# A nanobody against a Flavobacteriales Nudix hydrolase domain-containing protein

The binder covered a surface of β-strands and neighbouring loops on a Nudix hydrolase domain-containing protein from a Flavobacteriales bacterium. Hydrophobic and aromatic side chains lay there among charged ones, and the nanobody reached them with its three CDR loops and part of its framework.

Target sequence: MRKDIHIPKVEGVSMAVVKETDNVDAEWGVYLINHKTVELKNIIVASKGYGNINDEEIKTSTLRHFHDEVGANSFQKIEKIMPDVFGLNNEYMLTFYIDGVIHDRKYIFVPDSVLEDNLIQIPLVERPGILIR

Starting nanobody: QVQLQESGGGLEQPGGSLRLSCATSGVDFDIILMGWYRQAPGKQRELVATFVSEDKTIYADFVEGRFTISRDNAKNTVYLQMNGLRPEDTAVYYCHAIVDLLVTRSFGQYWGQGTQVTVSS

In silico complex, binder last:
């Protein structure tokens, strides 16, 4: 019987898809947002898109991102994201450490979540986007 | 389904050495990262070392160069070479992995059952 593992729940760390400019050819980015009052260390993010279009299964390549730290009440752009994939599930697997304790969380931007009508002002980044708290 | 199996724990004297192994089993996955964590009674589970790639490994400060993480890609096995053992290294050591599940297309996270390391005087 596997021993129960007490892993901290991830709170105060959000991910967002952000519209970085206002023009028709706007660039979009995925951001990690640290709302905590402590620094996050050794951030590792894996990302991929998957879903179905016209009954065809589609999967993008898997990308990996590493950042040494993200300061308290700060943010970090993780990757550029193209509107072409907004119709997929865009899944992010986040790992980071606070005082040597692992924290991990999965974030999924589902189809229909990144739409112009759903944009809000993203905290700290101060640009329109879709937030997963 | 992915499973992690640790081995190599045991009783050792201060200054001694142990080599921990963590083998993965299962099909249709790629490993994103693997690492070792430890938990002593009354403490939170803490990082020992994480292997992401040949160019990216992370060690906790308390390791102080005494432990080395490595991976055998042919066997999907990660190792922790522990030298210069101290009584404060006494803990249950857990293997951890994040994987890319190729069939379900999502990411998965897995922990092993743990292996006891005891360093006595």
């Amino acid at each position: 019987m596997r021993k129960d593992i007490h892993i901290p729940k991830v709170e105060g760390v959000s991910m967002a898809v952000v519209k970085e400019t206002d023009n028709v050819d706007a660039e979009w980015g995925v951001y990690l947002i640290n709302h905590k009052t402590v620094e996050l260390k050794n951030i590792i993010v894996a990302s991929k898109g998957y879903g179905n279009i016209n009954d065809e299964e589609i999967k993008t390549s898997t990308l990996r991102h590493f950042h040494d730290e993200v300061g308290a009440n700060s943010f970090q752009k993780i990757e550029k994201i193209m509107p072409d994939v907004f119709g997929l599930n865009n899944e992010y697997m986040l790992t980071f450490y606070i005082d040597g304790v692992i924290h991990d969380r999965k974030y999924i931007f589902v189809p229909d979540s990144v739409l112009e009508d759903n944009l809000i002002q993203i905290p700290l980044v101060e640009r329109p986007g879709i937030l997963i708290r | 389904q992915v499973q992690l199996q640790e081995s190599g724990g045991g009783l050792e004297q201060p200054g001694g050495s142990l080599r921990l192994s963590c083998a993965t089993s299962g099909v249709d996955f790629d490993i994103i990262l693997m690492g070792w964590y430890r938990q002593a009674p009354g403490k939170q589970r803490e990082l020992v070392a994480t292997f992401v790639s040949e160019d990216k490994t992370i060690y906790a400060d308390f390791v102080e160069g005494r432990f080395t993480i490595s991976r055998d890609n042919a066997k999907n096995t990660v190792y922790l070479q522990m030298n210069g053992l101290r009584p404060e290294d006494t803990a249950v050591y857990y293997c951890h992995a994040i994987v890319d599940l190729l069939v379900t297309r999502s990411f998965g996270q897995y922990w092993g059952q743990g292996t006891q390391v005891t360093v006595s005087s």

Residues were numbered sequentially along each chain, without an antibody numbering scheme. All structures and changes in binding were computed, and none was checked by experiment. Each step mutated the current lead, initially the starting nanobody, and mutations were carried forward only when the variant became the new lead.

## CDR3 and CDR1 along the target's strands

Step 1 combined D100Y and F107R in CDR3. D100 had formed a salt bridge with target K48 and a hydrogen bond with T62, while F107 lay against target A46, S47, K48, T62, E91 and M93. The model suggested that this variant should bind far less tightly than the current lead. No reliable pose emerged. Losing the salt bridge or forcing a charge into the phenyl ring's site could each have been responsible.

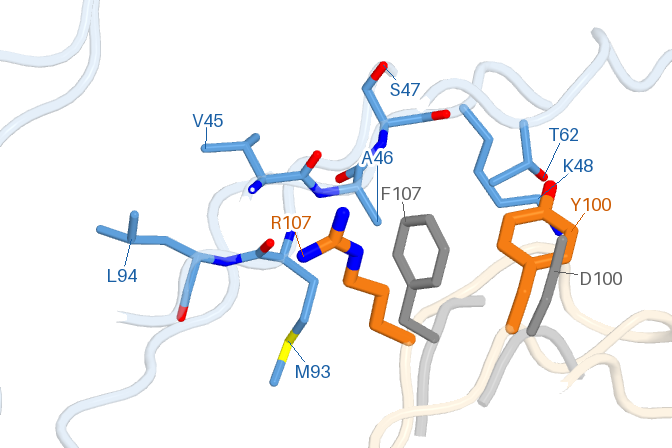
D100Y and F107R laid onto the earlier design's pose near target K48, T62 and M93, with old side chains gray, new ones orange and target residues blue. Each close-up shows one of several predicted models, with close polar atoms joined by dashes; a bond that most other predictions lack is treated as absent in the text.

Step 2 paired I31V in CDR1 with R105S in CDR3. I31 had hydrogen-bonded to target R64 through the backbone, and R105 had done so to K48 while resting on Y50 and K59. Relative to the current lead, the pair weakened the predicted association. V31 only grazed R64, which instead gained a backbone hydrogen bond with binder V52. S105 kept K48 and Y50 but lost K59. Either shortened side chain may have contributed.

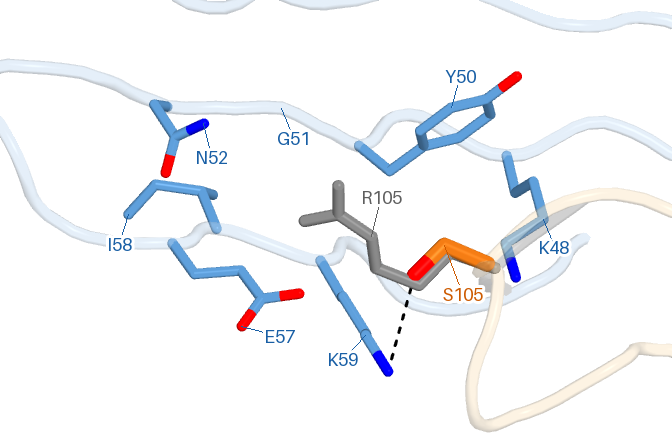
R105S beside target K48, Y50, E57 and K59.

Step 3 introduced I32L in CDR1 and L102H in CDR3. I32 had leaned on target R64, and L102 had scarcely reached target K59. Of the two designs, the better predicted binder was the current lead, by a wide margin. L32 touched both T62 and R64, and H102 made a backbone hydrogen bond with K59. These added contacts did not explain the loss.

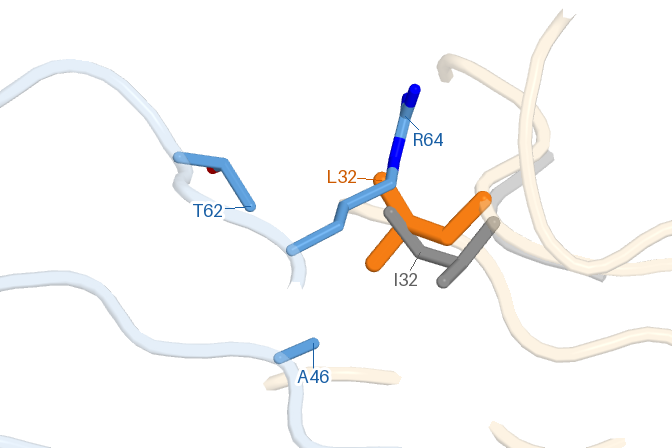
I32L beside target A46, T62 and R64.

## Position 100 opposite target K48

Step 4, D100N, replaced the aspartate that bridged to target K48 and hydrogen-bonded to T62 with a neutral amide. The computed outcome was a large loss of binding. N100 hydrogen-bonded to both residues, and binder I32 and Q113 picked up contacts with target T62 and R2, respectively, but the salt bridge was gone. Because asparagine nearly matches aspartate in shape, the charge probably mattered.

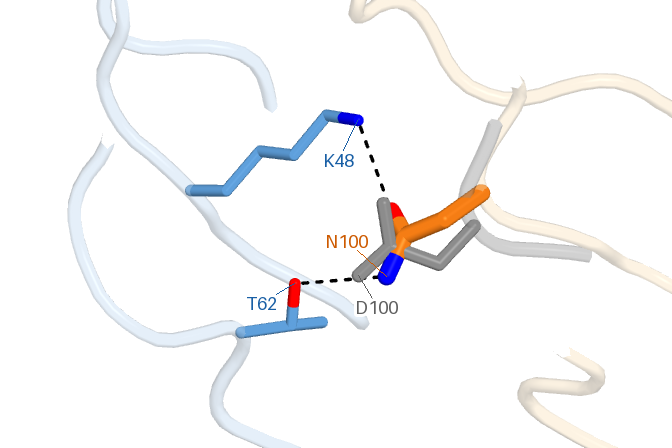
D100N beside target K48 and T62.

Step 5, D100Q, put a longer amide in place of the same partner of target K48 and T62. By prediction, this variant should bind much less tightly than the current lead. It could not be placed with confidence. Glutamine changed both charge and reach, and either may have been costly.

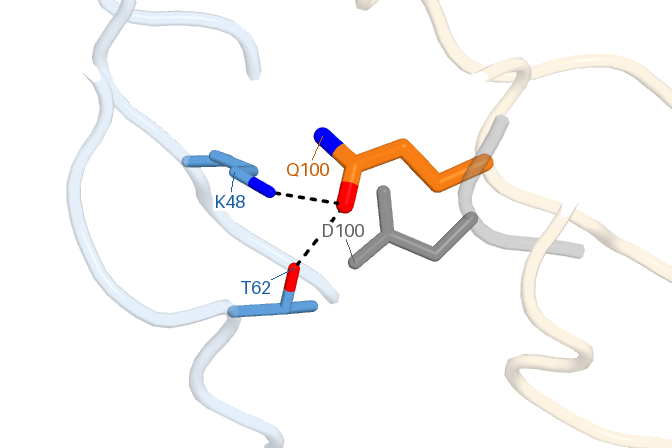
D100Q beside target K48 and T62.

Step 6, D100E, lengthened the acid facing target K48 and T62 by one carbon. Relative to the current lead, it greatly weakened the modelled association. E100 nevertheless kept both interactions and added a salt bridge to target K59, so the contacts gave no explanation. The position possibly needed aspartate's short length as well as its charge.

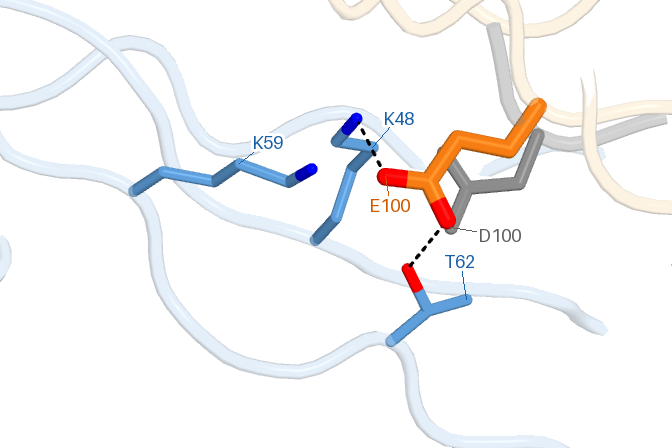
D100E beside target K48, K59 and T62.

## CDR2 and the site around target M93

Step 7 was T50M in CDR2, where the threonine had hydrogen-bonded to target Y97. Between the current lead and the variant, the calculation strongly favored the lead. The variant had no dependable pose. Methionine lacks the hydroxyl and needs more room, which may have disturbed the fit around Y97.

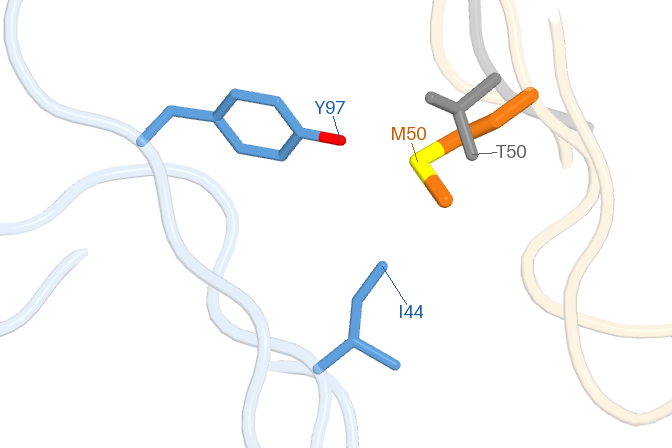
T50M beside target I44 and Y97.

Step 8, F107Y, added a hydroxyl to the ring that sat among target A46, S47, K48, T62, E91 and M93. The predicted outcome was a steep loss of binding. The complex could not be modelled confidently. That so small an addition had this effect suggested a snug site with little tolerance for extra length or a polar tip.

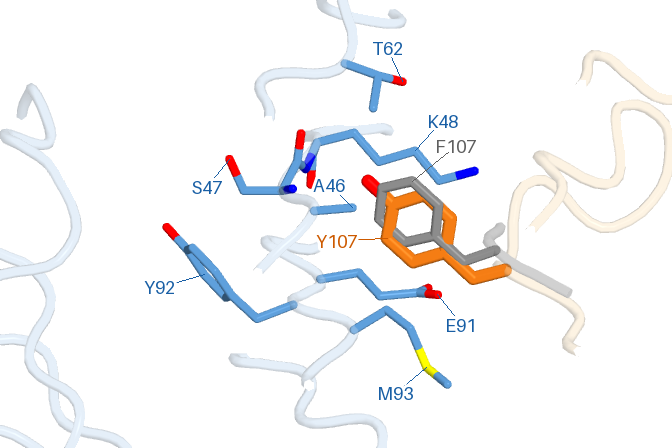
F107Y among target A46, K48, E91 and M93.

Step 9 made S106F and F107I together. S106 had hydrogen-bonded to target E91 and K106, and F107 had added backbone hydrogen bonds to both while filling the site by M93. On the model's reckoning, the variant should bind far more weakly than the current lead. Its placement was uncertain. The missing serine hydroxyl and the branched shape of isoleucine were both plausible causes.

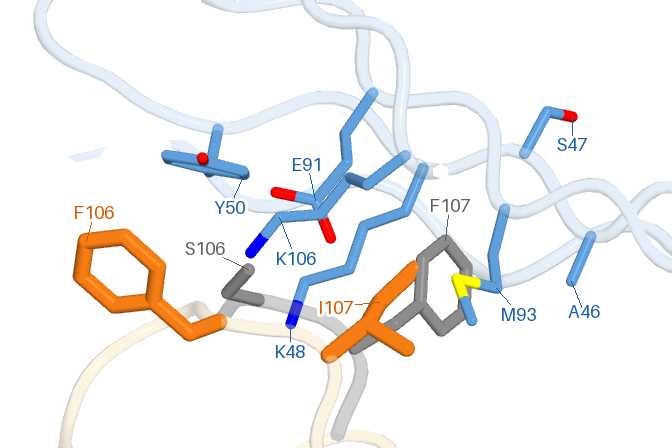
S106F and F107I near target Y50, E91, M93 and K106.

Step 10 combined L102F with F107E. Binder L102 had only brushed target K59, whereas F107 had packed broadly between A46 and M93. Relative to the current lead, the pair sharply weakened the computed association. No credible pose was found. An acid would probably sit badly in a partly nonpolar site next to target E91, although the two mutations were not separated.

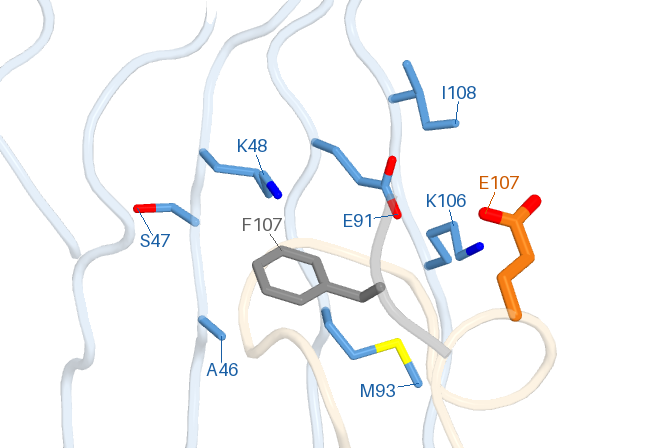
F107E laid onto the earlier design's pose near target A46, K48, E91 and M93.

Step 11, I58R, changed a CDR2 residue that had rested against target N42. Of the two designs, the current lead was predicted to be much the better binder. The variant yielded no trustworthy pose. A long, charged side chain may have been a poor substitute for a compact hydrophobic one near target I44 and F66.

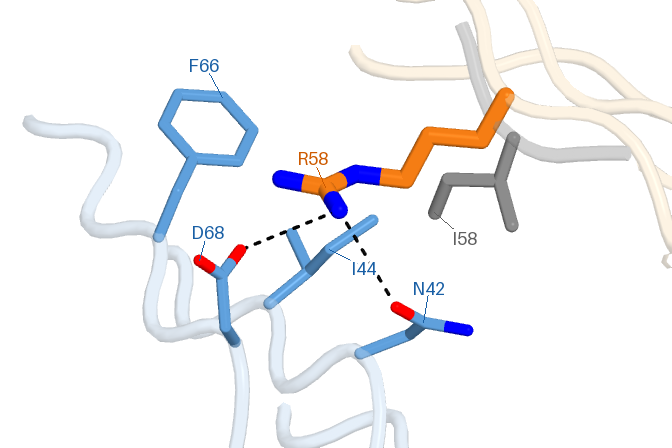
I58R beside target N42, I44, F66 and D68.

## The surfaces at target D104 and F66

Step 12 was Q109F in CDR3. The glutamine had lain on target M93 and hydrogen-bonded to D104. The predicted outcome was a gain in binding, and the variant became the current lead. F109 packed against target M93, D104 and K106, while binder H96 took over hydrogen bonding to D104. The ring probably covered the methionine and the lysine's carbon chain better, without leaving the aspartate unpartnered.

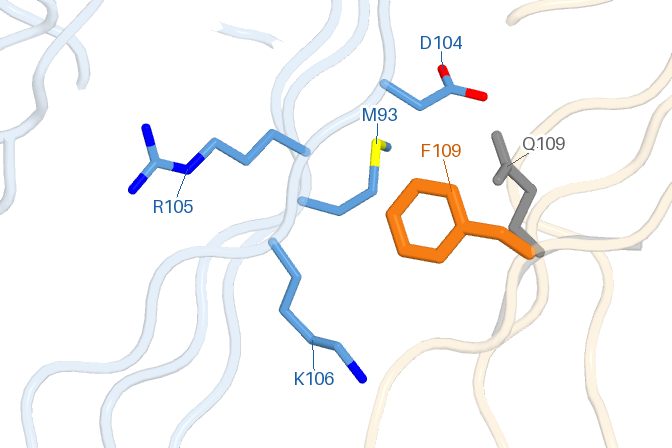
Q109F beside target M93, D104, R105 and K106.

Step 13, K56F, replaced a CDR2 lysine that had lain along target F66. According to the model, this variant should bind much less tightly than the current lead. F56 still touched F66, but its surroundings shifted. Binder V52 traded target I44 for F66, I58 left F66, and H96 lost its bond to D104, while T50 gained one to Y97. The rigid ring may have displaced neighbours that the flexible lysine had accommodated.

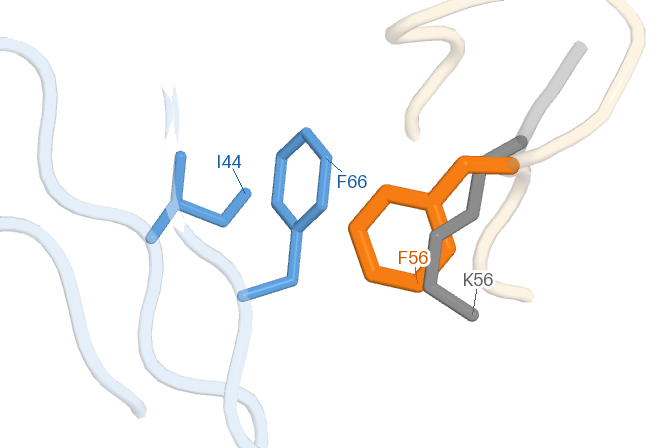
K56F beside target I44 and F66.

## CDR3 and CDR1 around target K48 and R64

Step 14 paired R105E with F107R. In the current lead, binder R105 contacted target K48, Y50 and K59 and formed a salt bridge with E57, and F107 still occupied the site by M93. Relative to that lead, the pair severely weakened the predicted association. The pose was unresolved. An acid near target E57 and a base replacing the phenyl ring were both likely liabilities.

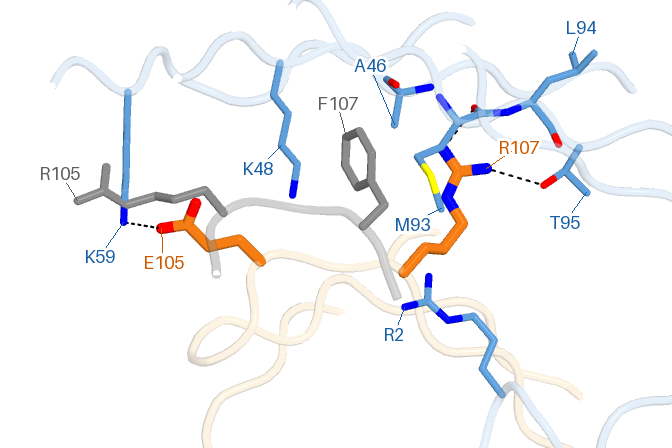
R105E and F107R near target A46, K48, K59 and M93.

Step 15, D100K, reversed the charge of the residue paired with target K48 and hydrogen-bonded to T62. Of the two designs, the better predicted binder was by far the current lead. No convincing complex was obtained. Lysine presumably repelled K48, besides being much longer than aspartate.

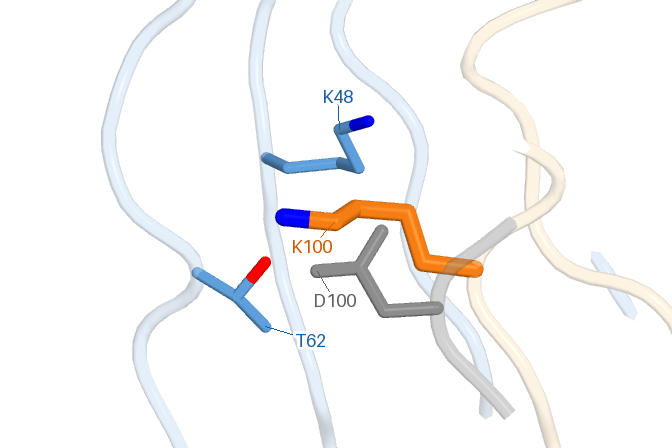
D100K beside target K48 and T62.

Step 16 combined I32F with F107M. I32 had packed on target R64 and shared a backbone hydrogen bond with it, and F107 had filled the site bounded by A46, K48, E91 and M93. The computed outcome was a gain in binding, so both mutations joined Q109F in the current lead. F32 spread across target A46, T62 and R64. M107 gave up T62 and Y92 but kept the other contacts, including the backbone bonds to E91 and K106.

Elsewhere, framework R45 engaged target I7 and I102, while binder I31, L33 and S106 each lost an interaction. A broader ring at 32 and a pliable, nonpolar chain at 107 both seemed suitable, but neither could be credited alone.

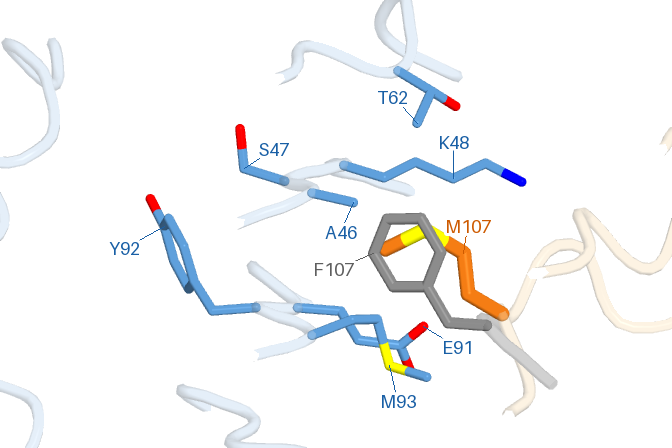
F107M among target A46, S47, K48, E91 and M93.

Step 17, L33G, removed a CDR1 side chain that by then only skimmed target I44 and R64. The prediction was that this variant should bind more tightly than the current lead, which it therefore replaced. G33 itself hardly met the target. However, F32 moved off T62 onto I44 and V45, and binder D30 formed a salt bridge with R64, although framework R45 stopped packing on target I102. Glycine probably gave the loop the room or backbone freedom to settle differently.

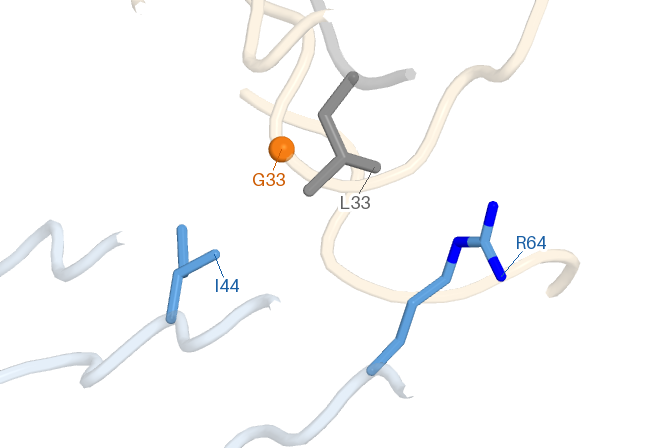
L33G beside target I44 and R64.

Step 18 paired F32Y with D100S. F32 had covered target I44, V45, A46, R64 and H65, and D100 still held K48 and T62. Relative to the current lead, the pair greatly weakened the modelled association. Y32 left that patch to pack against and hydrogen-bond with T62, and S100 made only a hydrogen bond to K48. Binder D30 lost its salt bridge to R64, and F109 lost contact with target L94. Earlier steps made D100S a likely cause, but the displaced ring may also have contributed.

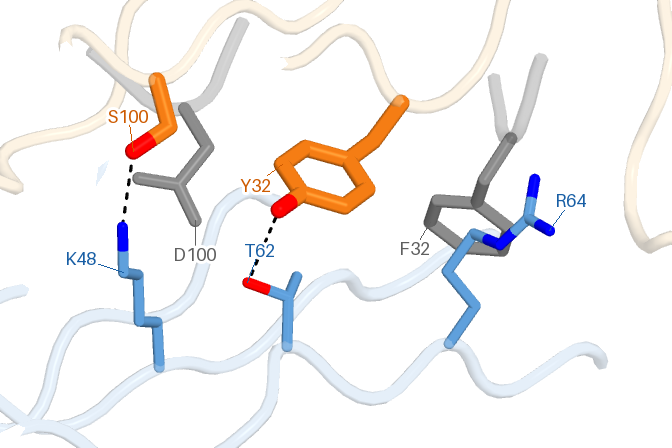
F32Y and D100S near target K48, T62 and R64, with the old binder laid onto the new pose.

## The interface as a whole

The best design was the lead from step 17, carrying I32F, L33G, F107M and Q109F. It was predicted to bind far better than the starting nanobody, with a confidently modelled interface.

Final nanobody: QVQLQESGGGLEQPGGSLRLSCATSGVDFDIFGMGWYRQAPGKQRELVATFVSEDKTIYADFVEGRFTISRDNAKNTVYLQMNGLRPEDTAVYYCHAIVDLLVTRSMGFYWGQGTQVTVSS

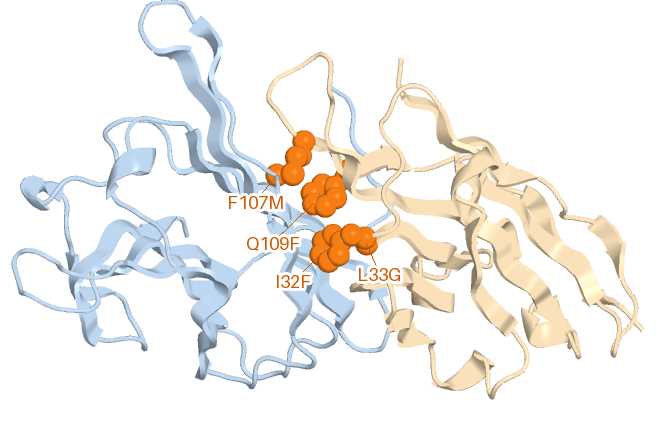
The final complex, with the target pale blue, the binder pale orange and side chains that differ from the start shown as orange spheres.

The predictions favored a short acid at binder position 100, facing target K48 and T62, and an uncharged, nonpolar side chain at 107, either phenylalanine or methionine, in the site by A46 and M93. They favored phenylalanine at 109 over target M93, with binder H96 partnering D104. In CDR1, they favored phenylalanine at 32 on the patch from target I44 to R64, with glycine beside it and D30 paired with R64.

They also supported keeping binder T50, K56 and I58 in CDR2 and, less certainly because they were only changed in pairs, R105 and S106. Framework Y37, R45, L47 and W111 covered the region around target Y97 and I102 but were never varied.

The changes to avoid, on these predictions, were replacing D100, even with glutamate or asparagine, putting a hydroxyl or probably a charge at 107, and adding bulk at the CDR2 positions tried. Extra contacts alone did not reliably signal better predicted binding.